Q: The target is a pentapeptide repeat protein from Actinomycetes: MDSSEARKTLGWTQGLSRSRLTFDGLELTSLAIGHQASLDRCSFIGTDLRQAVLDGMFFRLCNFRGANLRGSSLRYTRFGGCDLRDVDLRDADLTGANLGALNTGRADVGRTDLTGALLSGAFLRDITVLAVRGWRPERAEN

The starting nanobody, numbered sequentially, is: DVQLQESGGGLVQAGGSLRLSCAASGSISSLYFVGWWRQAPGKEREFVARIFRDGTINLADSVKGRFTISIDSAENTLALQMNRLKPEDTAVYYCFAGLDEIYWGQGTQVTVSS

Backbone model:
């Protein structure tokens, strides 16, 4: 799936969710999703999402390892059990975002992981971080 | 846990108007966003409209210019004003809210006759 096809796929308005799609390494800068969307077990490894507008999206058990989310809008976004290791979240707006653990019924499944994430300049007002791995709020200061 | 109850559905002629309401068990202003999805017979649910706590609104392209979403904080209700209704708008309309999870109402039927 190329970036043009991925943008069309992510612009869907029918169905409550999509699952097990891969967008790894794609160029999706300034992607804007203007509707309620839920993604389950999707992959965004190394995806370029700079300046994307993803407000209010629910990401459940998604893999964002090494994704570039710099300057993105993630207001009220849910990251439940997501792999966010080494993501670039510099200057991202995470106001009201919820990264708290999912109850999956399995031990050690459902914790979002921020280990190695870059948070300089990120907006963190009202963020939920219950049981998040690698949460380092002091690194969000300029 | 958030409980949502829709009202205001019914039968209306094409070109007519309806106003849907959704009551929430807790303060609607404490929710991150609230909105509407709909489901036509034999189809998957389709996004209609969403309003965020900060007042930002998203509308599906198919309803832009015809539908208006609003919150009445004093009544603690979400509203959907539907104008210039088309037979294609016939569906069960579901209120939804986002907080720690997505919460759903039970739905209200809207039927638009030609």
């Amino acid at each position: 799936m190329d970036s043009s096809e991925a943008r069309k796929t992510l612009g869907w308005t029918q169905g409550l969710s999509r699952s097990r799609l891969t967008f790894d390494g794609l160029e999706l800068t300034s992607l804007a999703i203007g509707h309620q969307a839920s993604l389950d077990r999707c992959s965004f490894i190394g995806t370029d999402l700079r300046q994307a507008v993803l407000d209010g999206m629910f990401f459940r058990l998604c893999n964002f390892r090494g994704a570039n989310l710099r300057g993105s809008s993630l207001r009220y976004t849910r990251f439940g059990g997501c792999d966010l290791r080494d993501v670039d979240l510099r200057d991202a707006d995470l106001t009201g975002a919820n990264l708290g653990a999912l109850n999956t019924g399995r031990a050690d499944v459902g914790r979002t992981d921020l280990t190695g994430a870059l948070l300089s300049g990120a907006f963190l007002r009202d963020i939920t971080v219950l049981a998040v791995r690698g949460w380092r709020p002091e690194r969000a200061e300029n | 846990d958030v409980q949502l109850q829709e009202s205001g559905g019914g039968l209306v002629q094409a070109g007519g108007s309806l106003r849907l309401s959704c009551a929430a068990s807790g303060s609607i202003s404490s929710l991150y966003f609230v909105g509407w999805w709909r489901q036509a017979p034999g189809k998957e649910r389709e996004f209609v409209a969403r309003i965020f706590r900060d007042g930002t609104i998203n509308l599906a392209d198919s309803v832009k210019g015809r539908f208006t979403i609003s919150i009445d904080s004093a009544e603690n209700t979400l509203a959907l004003q539907m104008n210039r209704l088309k037979p294609e708008d016939t569906a069960v309309y579901y209120c939804f809210a986002g907080l720690d999870e997505i919460y759903w109402g039970q739905g209200t039927q809207v039927t638009v006759s030609s």

A: All structures and binding outcomes here come from computation, not experiment.

Q: What happens with the nanobody swaps Y32N, R53W, D54E and D100P?

A: Predicted binding is greatly reduced. Originally, Y32 in CDR1 and R53 in CDR2 lie against target Y76, D54 forms a salt bridge with target R75, and D100 in CDR3 makes a backbone hydrogen bond to target R78. Proline might distort that backbone, but the variant cannot be placed reliably, so the cause is unclear.

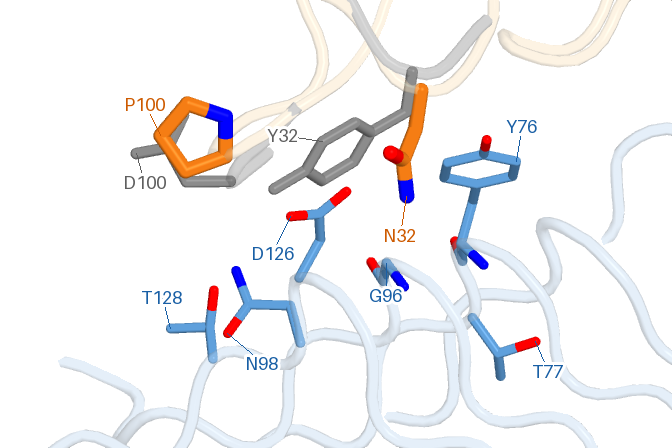
Y32N and D100P overlaid on the starting pose near target Y76 and N98, with old side chains gray, new ones orange and target residues blue. Only one of the repeated predictions is pictured each time, with dashes for its possible hydrogen bonds; the discussion ignores those that don't recur across predictions.

Q: From the start again, what about F33Y, R50M, R53Q and D100T?

A: This step comes out far behind in the prediction, with no dependable pose. F33 in CDR1 normally covers target Q36, G56 and F58, while R50 in CDR2 hydrogen-bonds to target Q36 and the backbone of H35 and D55. Methionine cannot supply those bonds, which may contribute.

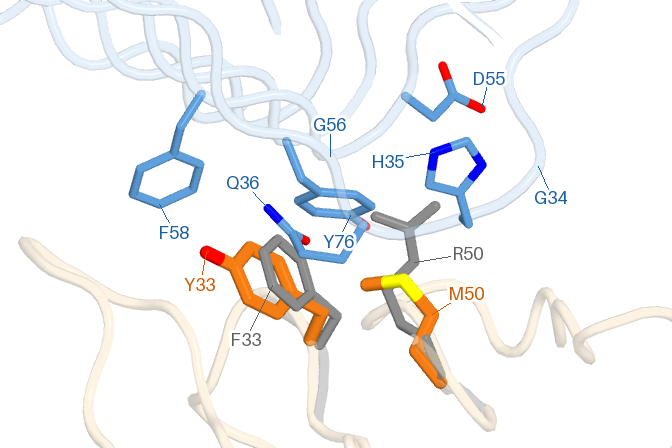
F33Y and R50M overlaid on the starting pose near target H35, Q36, D55 and F58.

Q: And Y32N, F33L, V34M and I102M?

A: Together they are predicted to improve binding, and become the incumbent, the design that further swaps build on. N32 still meets target Y76. The smaller L33 keeps target Q36 and G56 but leaves F58, while flexible M102 in CDR3 retains target F58 and adds Q36. M34 makes no lasting contact. Elsewhere, D54 reaches target Y76 and L99 gains a backbone hydrogen bond to target N98. Packing around target Q36 may fit better, though no swap can be credited alone.

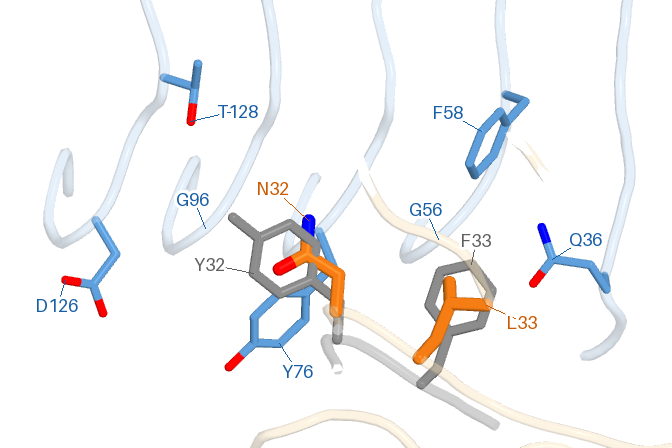
F33L and Y32N beside target Q36, G56, F58 and Y76.

Q: How do D54I, L99H and M102Q fare?

A: They are predicted to impair binding severely, and the placement is uncertain. Isoleucine cannot replace D54's charge pairing with target R75, and glutamine puts a polar group where methionine meets target F58. Either could matter.

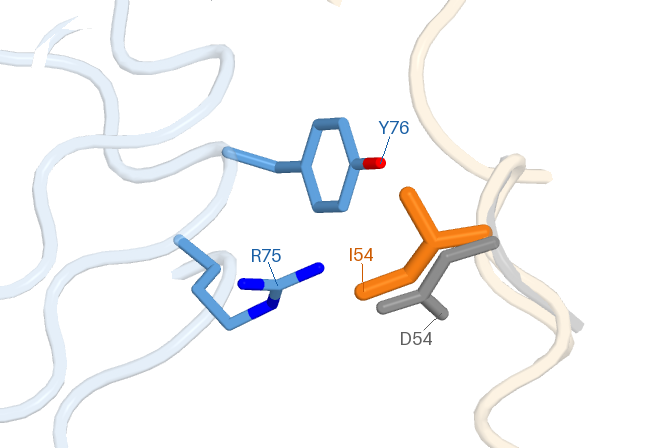
D54I superimposed on the incumbent's pose by target R75 and Y76.

Q: What of R50H, R53T and D100N?

A: Predicted binding drops sharply, and no trustworthy complex emerges. Histidine is shorter than arginine and mostly neutral, so it probably cannot span target H35, Q36 and D55 as R50 does.

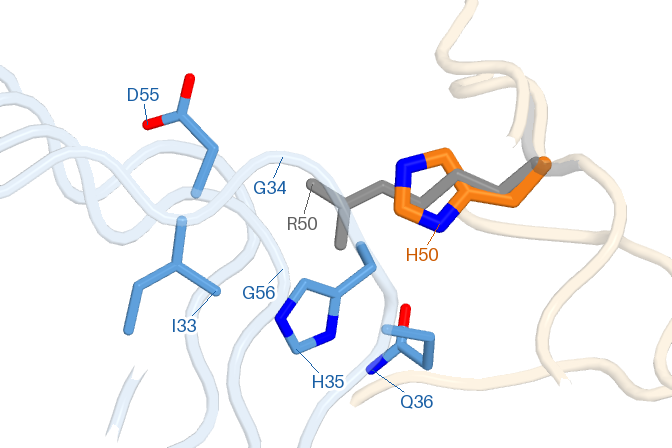
R50H superimposed on the incumbent's pose by target H35, Q36 and D55.

Q: Suppose the swaps are M34V, F52Y and M102F?

A: That design falls far behind in the prediction. Y52 in CDR2 keeps phenylalanine's contacts with target D55, G56 and Y76, adding a hydrogen bond to the D55 backbone. F102 keeps methionine's partners, and V34 has no steady ones. However, L33 loses target G56, N58 loses target G34, and R50 no longer lies against target Q36. The bulkier side chains may shift their neighbours.

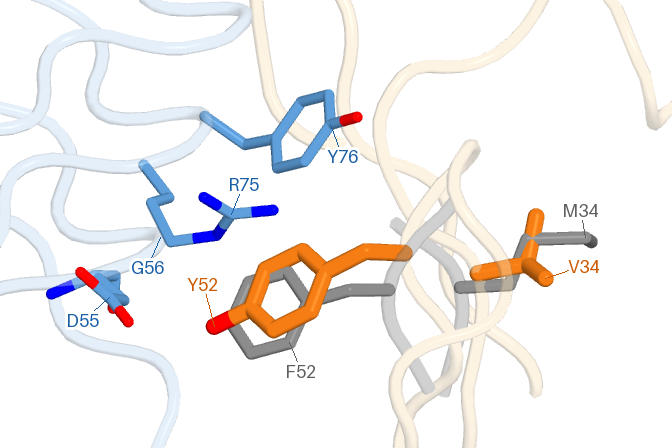
F52Y and M34V with target D55, G56 and Y76.

Q: What do F52L, R53K and E101D do?

A: Predicted binding is improved, making this the incumbent. L52 retains target Y76 while giving up D55 and G56, and K53 stays against that same tyrosine. D101 in CDR3, like the glutamate before it, only grazes target F58. R50 loses its contacts with target H35, and L99 its bond to target N98, so the contacts do not explain the gain.

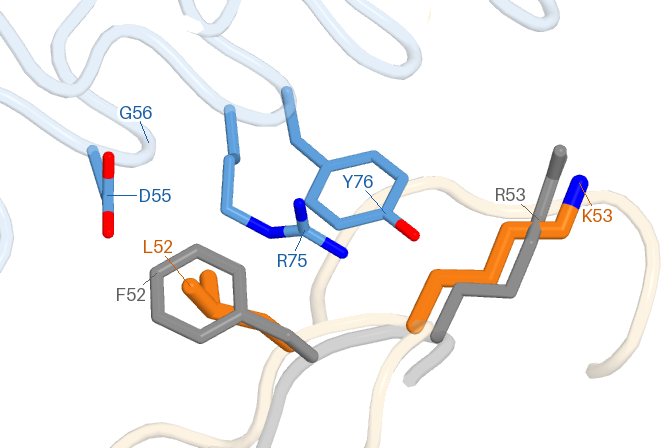
F52L and R53K beside target D55, G56, R75 and Y76.

Q: How about L33F, R50S, F96L and D101A?

A: Predicted binding is much reduced. F33 regains target F58, which A101 only brushes. Short S50 still bonds to target Q36 but misses the D55 backbone, and L96 in CDR3 loses the contact phenylalanine makes with target Q36. D100's bond to target R78 also goes. Thinner packing around target Q36 is a plausible cause.

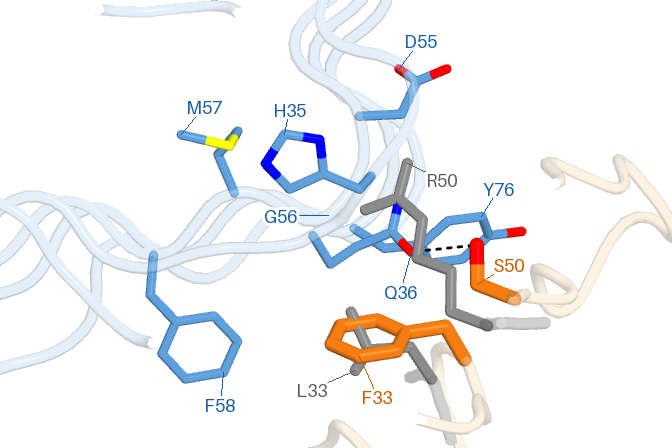
L33F and R50S beside target Q36, D55 and F58.

Q: And N32Q, L33F and M102E?

A: The prediction puts them far behind, despite added contacts. Q32 keeps target Y76 and bonds to the target G96 backbone, F33 reaches target F58, and E102 hydrogen-bonds to target Q36 and S38. Burying a charge in methionine's place may be costly, but the contacts alone do not account for the result.

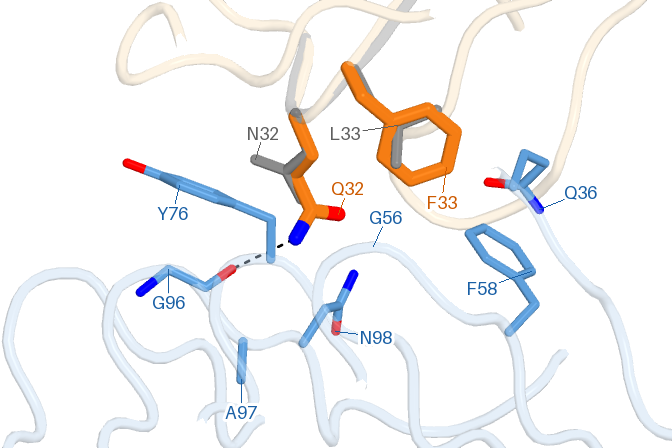
L33F and N32Q beside target F58, Y76 and G96.

Q: What follows from L33F, N58Q, G98E and D101Y?

A: A large loss in predicted binding, with the pose unresolved. In the incumbent, N58 in CDR2 rests on target G34, and G98 in CDR3 just skims target F58. Larger side chains might crowd these spots.

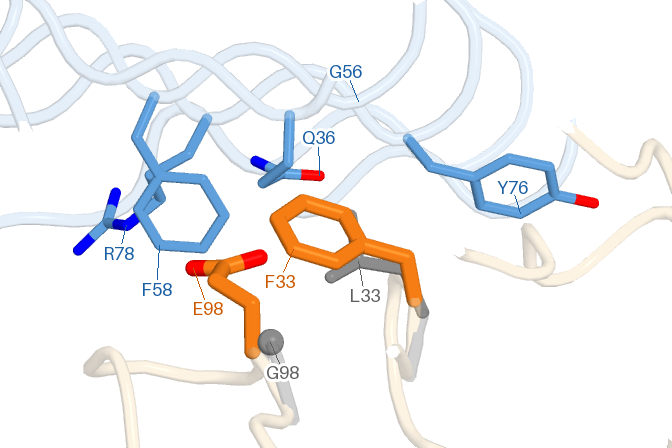
L33F and G98E laid over the incumbent's pose near target Q36, F58 and R78.

Q: What about N32D, D100S and D101K?

A: This step is predicted to impair binding greatly. It alters charges beside target Y76, R78 and F58, leaving CDR3 more positive near the target's arginine. Repulsion is possible, but there is no reliable structure to check.

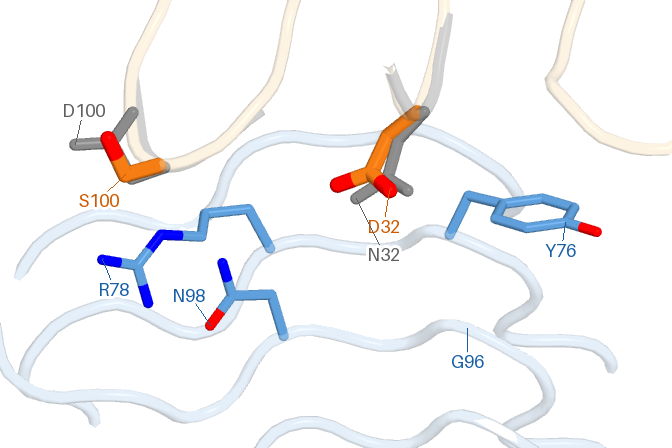
N32D and D100S laid over the incumbent's pose near target Y76 and R78.

Q: How do R50Q, L52H, G98A and D100T compare?

A: They trail far behind in the prediction, without a settled placement. Glutamine lacks arginine's reach toward the target D55 backbone, and histidine makes the contact with target Y76 more polar. Their effects cannot be separated from the CDR3 swaps.

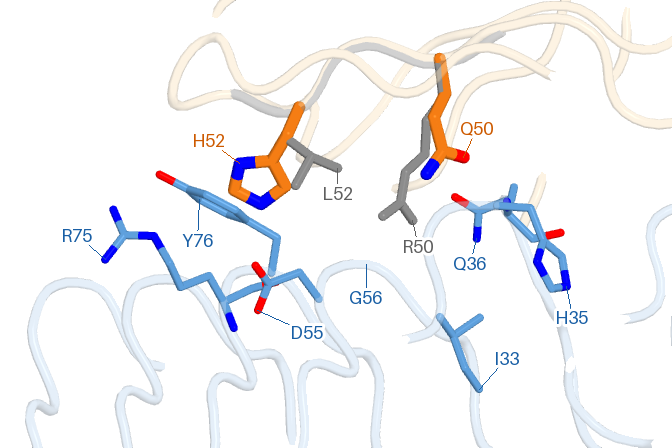
R50Q and L52H set on the incumbent's pose near target Q36, D55 and Y76.

Q: And L33W, L52I and F96Q?

A: Predicted binding falls steeply. W33 reaches target F58 and bonds to the target G56 backbone, and I52 keeps target Y76. Target Q36, though, loses R50's hydrogen bond, the packing of framework F47 and nearly all contact with position 96. That disruption may outweigh what tryptophan adds.

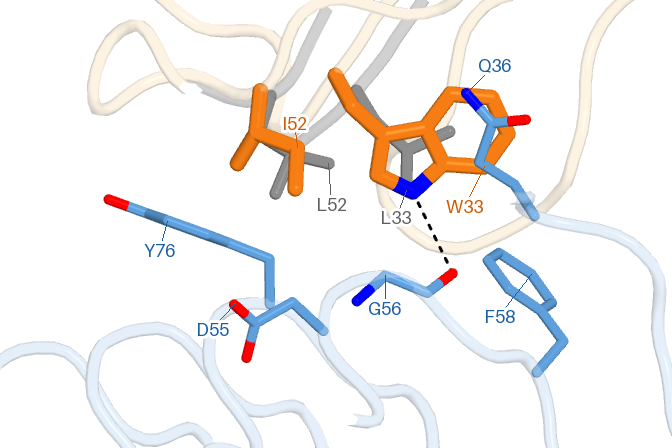
L33W and L52I beside target Q36, G56, F58 and Y76.

Q: What happens with N32V, L33F, F96L and G98S?

A: Predicted binding is strongly reduced, and the new contacts are uncertain. Positions 33 and 96 both meet target Q36 in the incumbent, and exchanging their leucine and phenylalanine may spoil the fit while preserving the hydrophobicity.

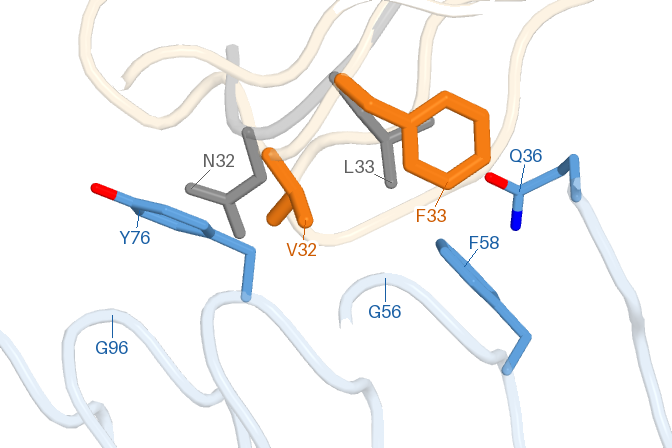
L33F and N32V set on the incumbent's pose near target Q36, G56 and Y76.

Q: And with R50K, F96A, L99Q and D100W?

A: The variant lands far behind in the prediction, with no credible pose. Lysine keeps the charge but lacks arginine's branched hydrogen-bonding head, and alanine removes the ring against target Q36. Tryptophan also adds bulk by target R78. Any of these could contribute.

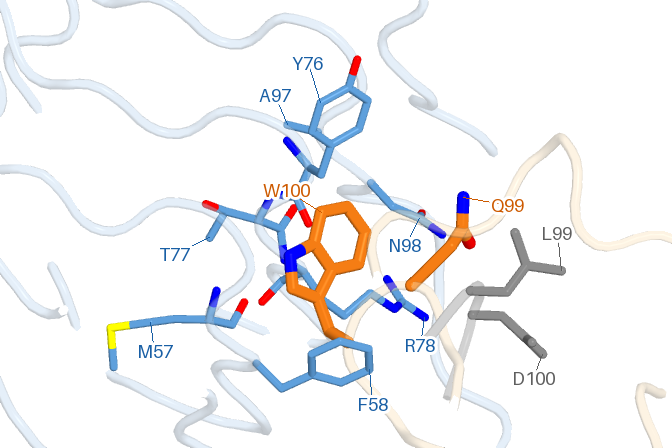
D100W and L99Q overlaid on the incumbent's pose near target F58, R78 and N98.

Q: What of L33Y, R50Y, G98R and L99I?

A: They are predicted to impair binding heavily. Two tyrosines could crowd target Q36, and R98 puts a long charged chain where glycine sits near target F58. With the placement unclear, both explanations are tentative.

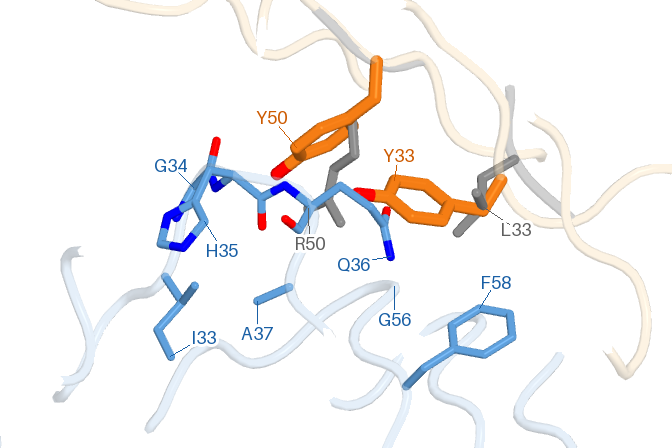
R50Y and L33Y overlaid on the incumbent's pose near target H35, Q36 and G56.

Q: How do N32Y, L52Y, D100N and M102L fare?

A: Predicted binding is greatly reduced, and no firm pose results. Both tyrosines replace smaller residues that share target Y76 and might compete for room. Branched leucine may also fit target Q36 and F58 less well than methionine.

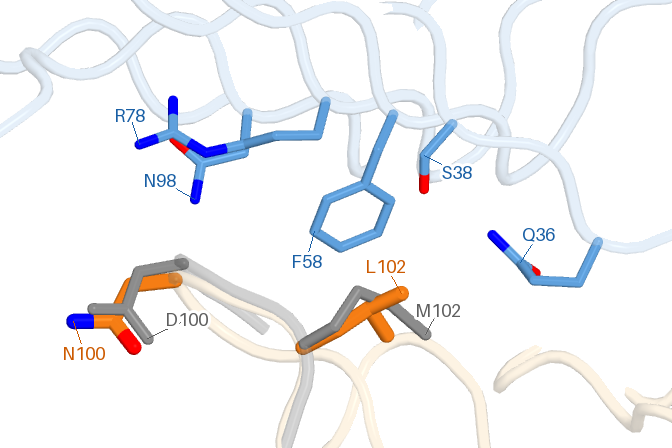
M102L and D100N overlaid on the incumbent's pose near target Q36, F58 and R78.

Q: Which design is best overall?

A: The incumbent carrying Y32N, F33L, V34M, F52L, R53K, E101D and I102M, which comes out far ahead of the start in the prediction and has a confidently modelled interface: DVQLQESGGGLVQAGGSLRLSCAASGSISSLNLMGWWRQAPGKEREFVARILKDGTINLADSVKGRFTISIDSAENTLALQMNRLKPEDTAVYYCFAGLDDMYWGQGTQVTVSS

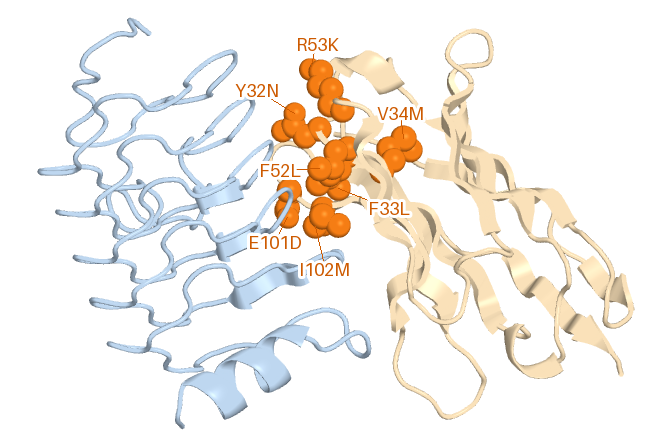
The final complex, with the target pale blue, the nanobody pale orange and side chains that differ from the start as orange spheres.

Q: What does this target want from a binder?

A: The predictions favor surrounding target Q36 with hydrophobic L33, F47, F96 and M102, the methionine also covering target F58. They favor arginine at 50, bonding to target Q36 and the D55 backbone. Around target Y76 they prefer nonaromatic N32, L52 and K53, with acidic D54 pairing with target R75 and D100 making a backbone bond to target R78. Framework W37, E44, R45, F47 and W104, never varied, hold the target's loop from T13 to L16.

The predictions disfavor aromatics at 33 or 52, polar residues at 102, and replacing R50, D54, F96, G98 or D100, although these swaps always come in groups, so individual blame is uncertain. Extra hydrogen bonds are no guarantee of a gain: the favored designs pair moderately sized packing residues with the original charged anchors.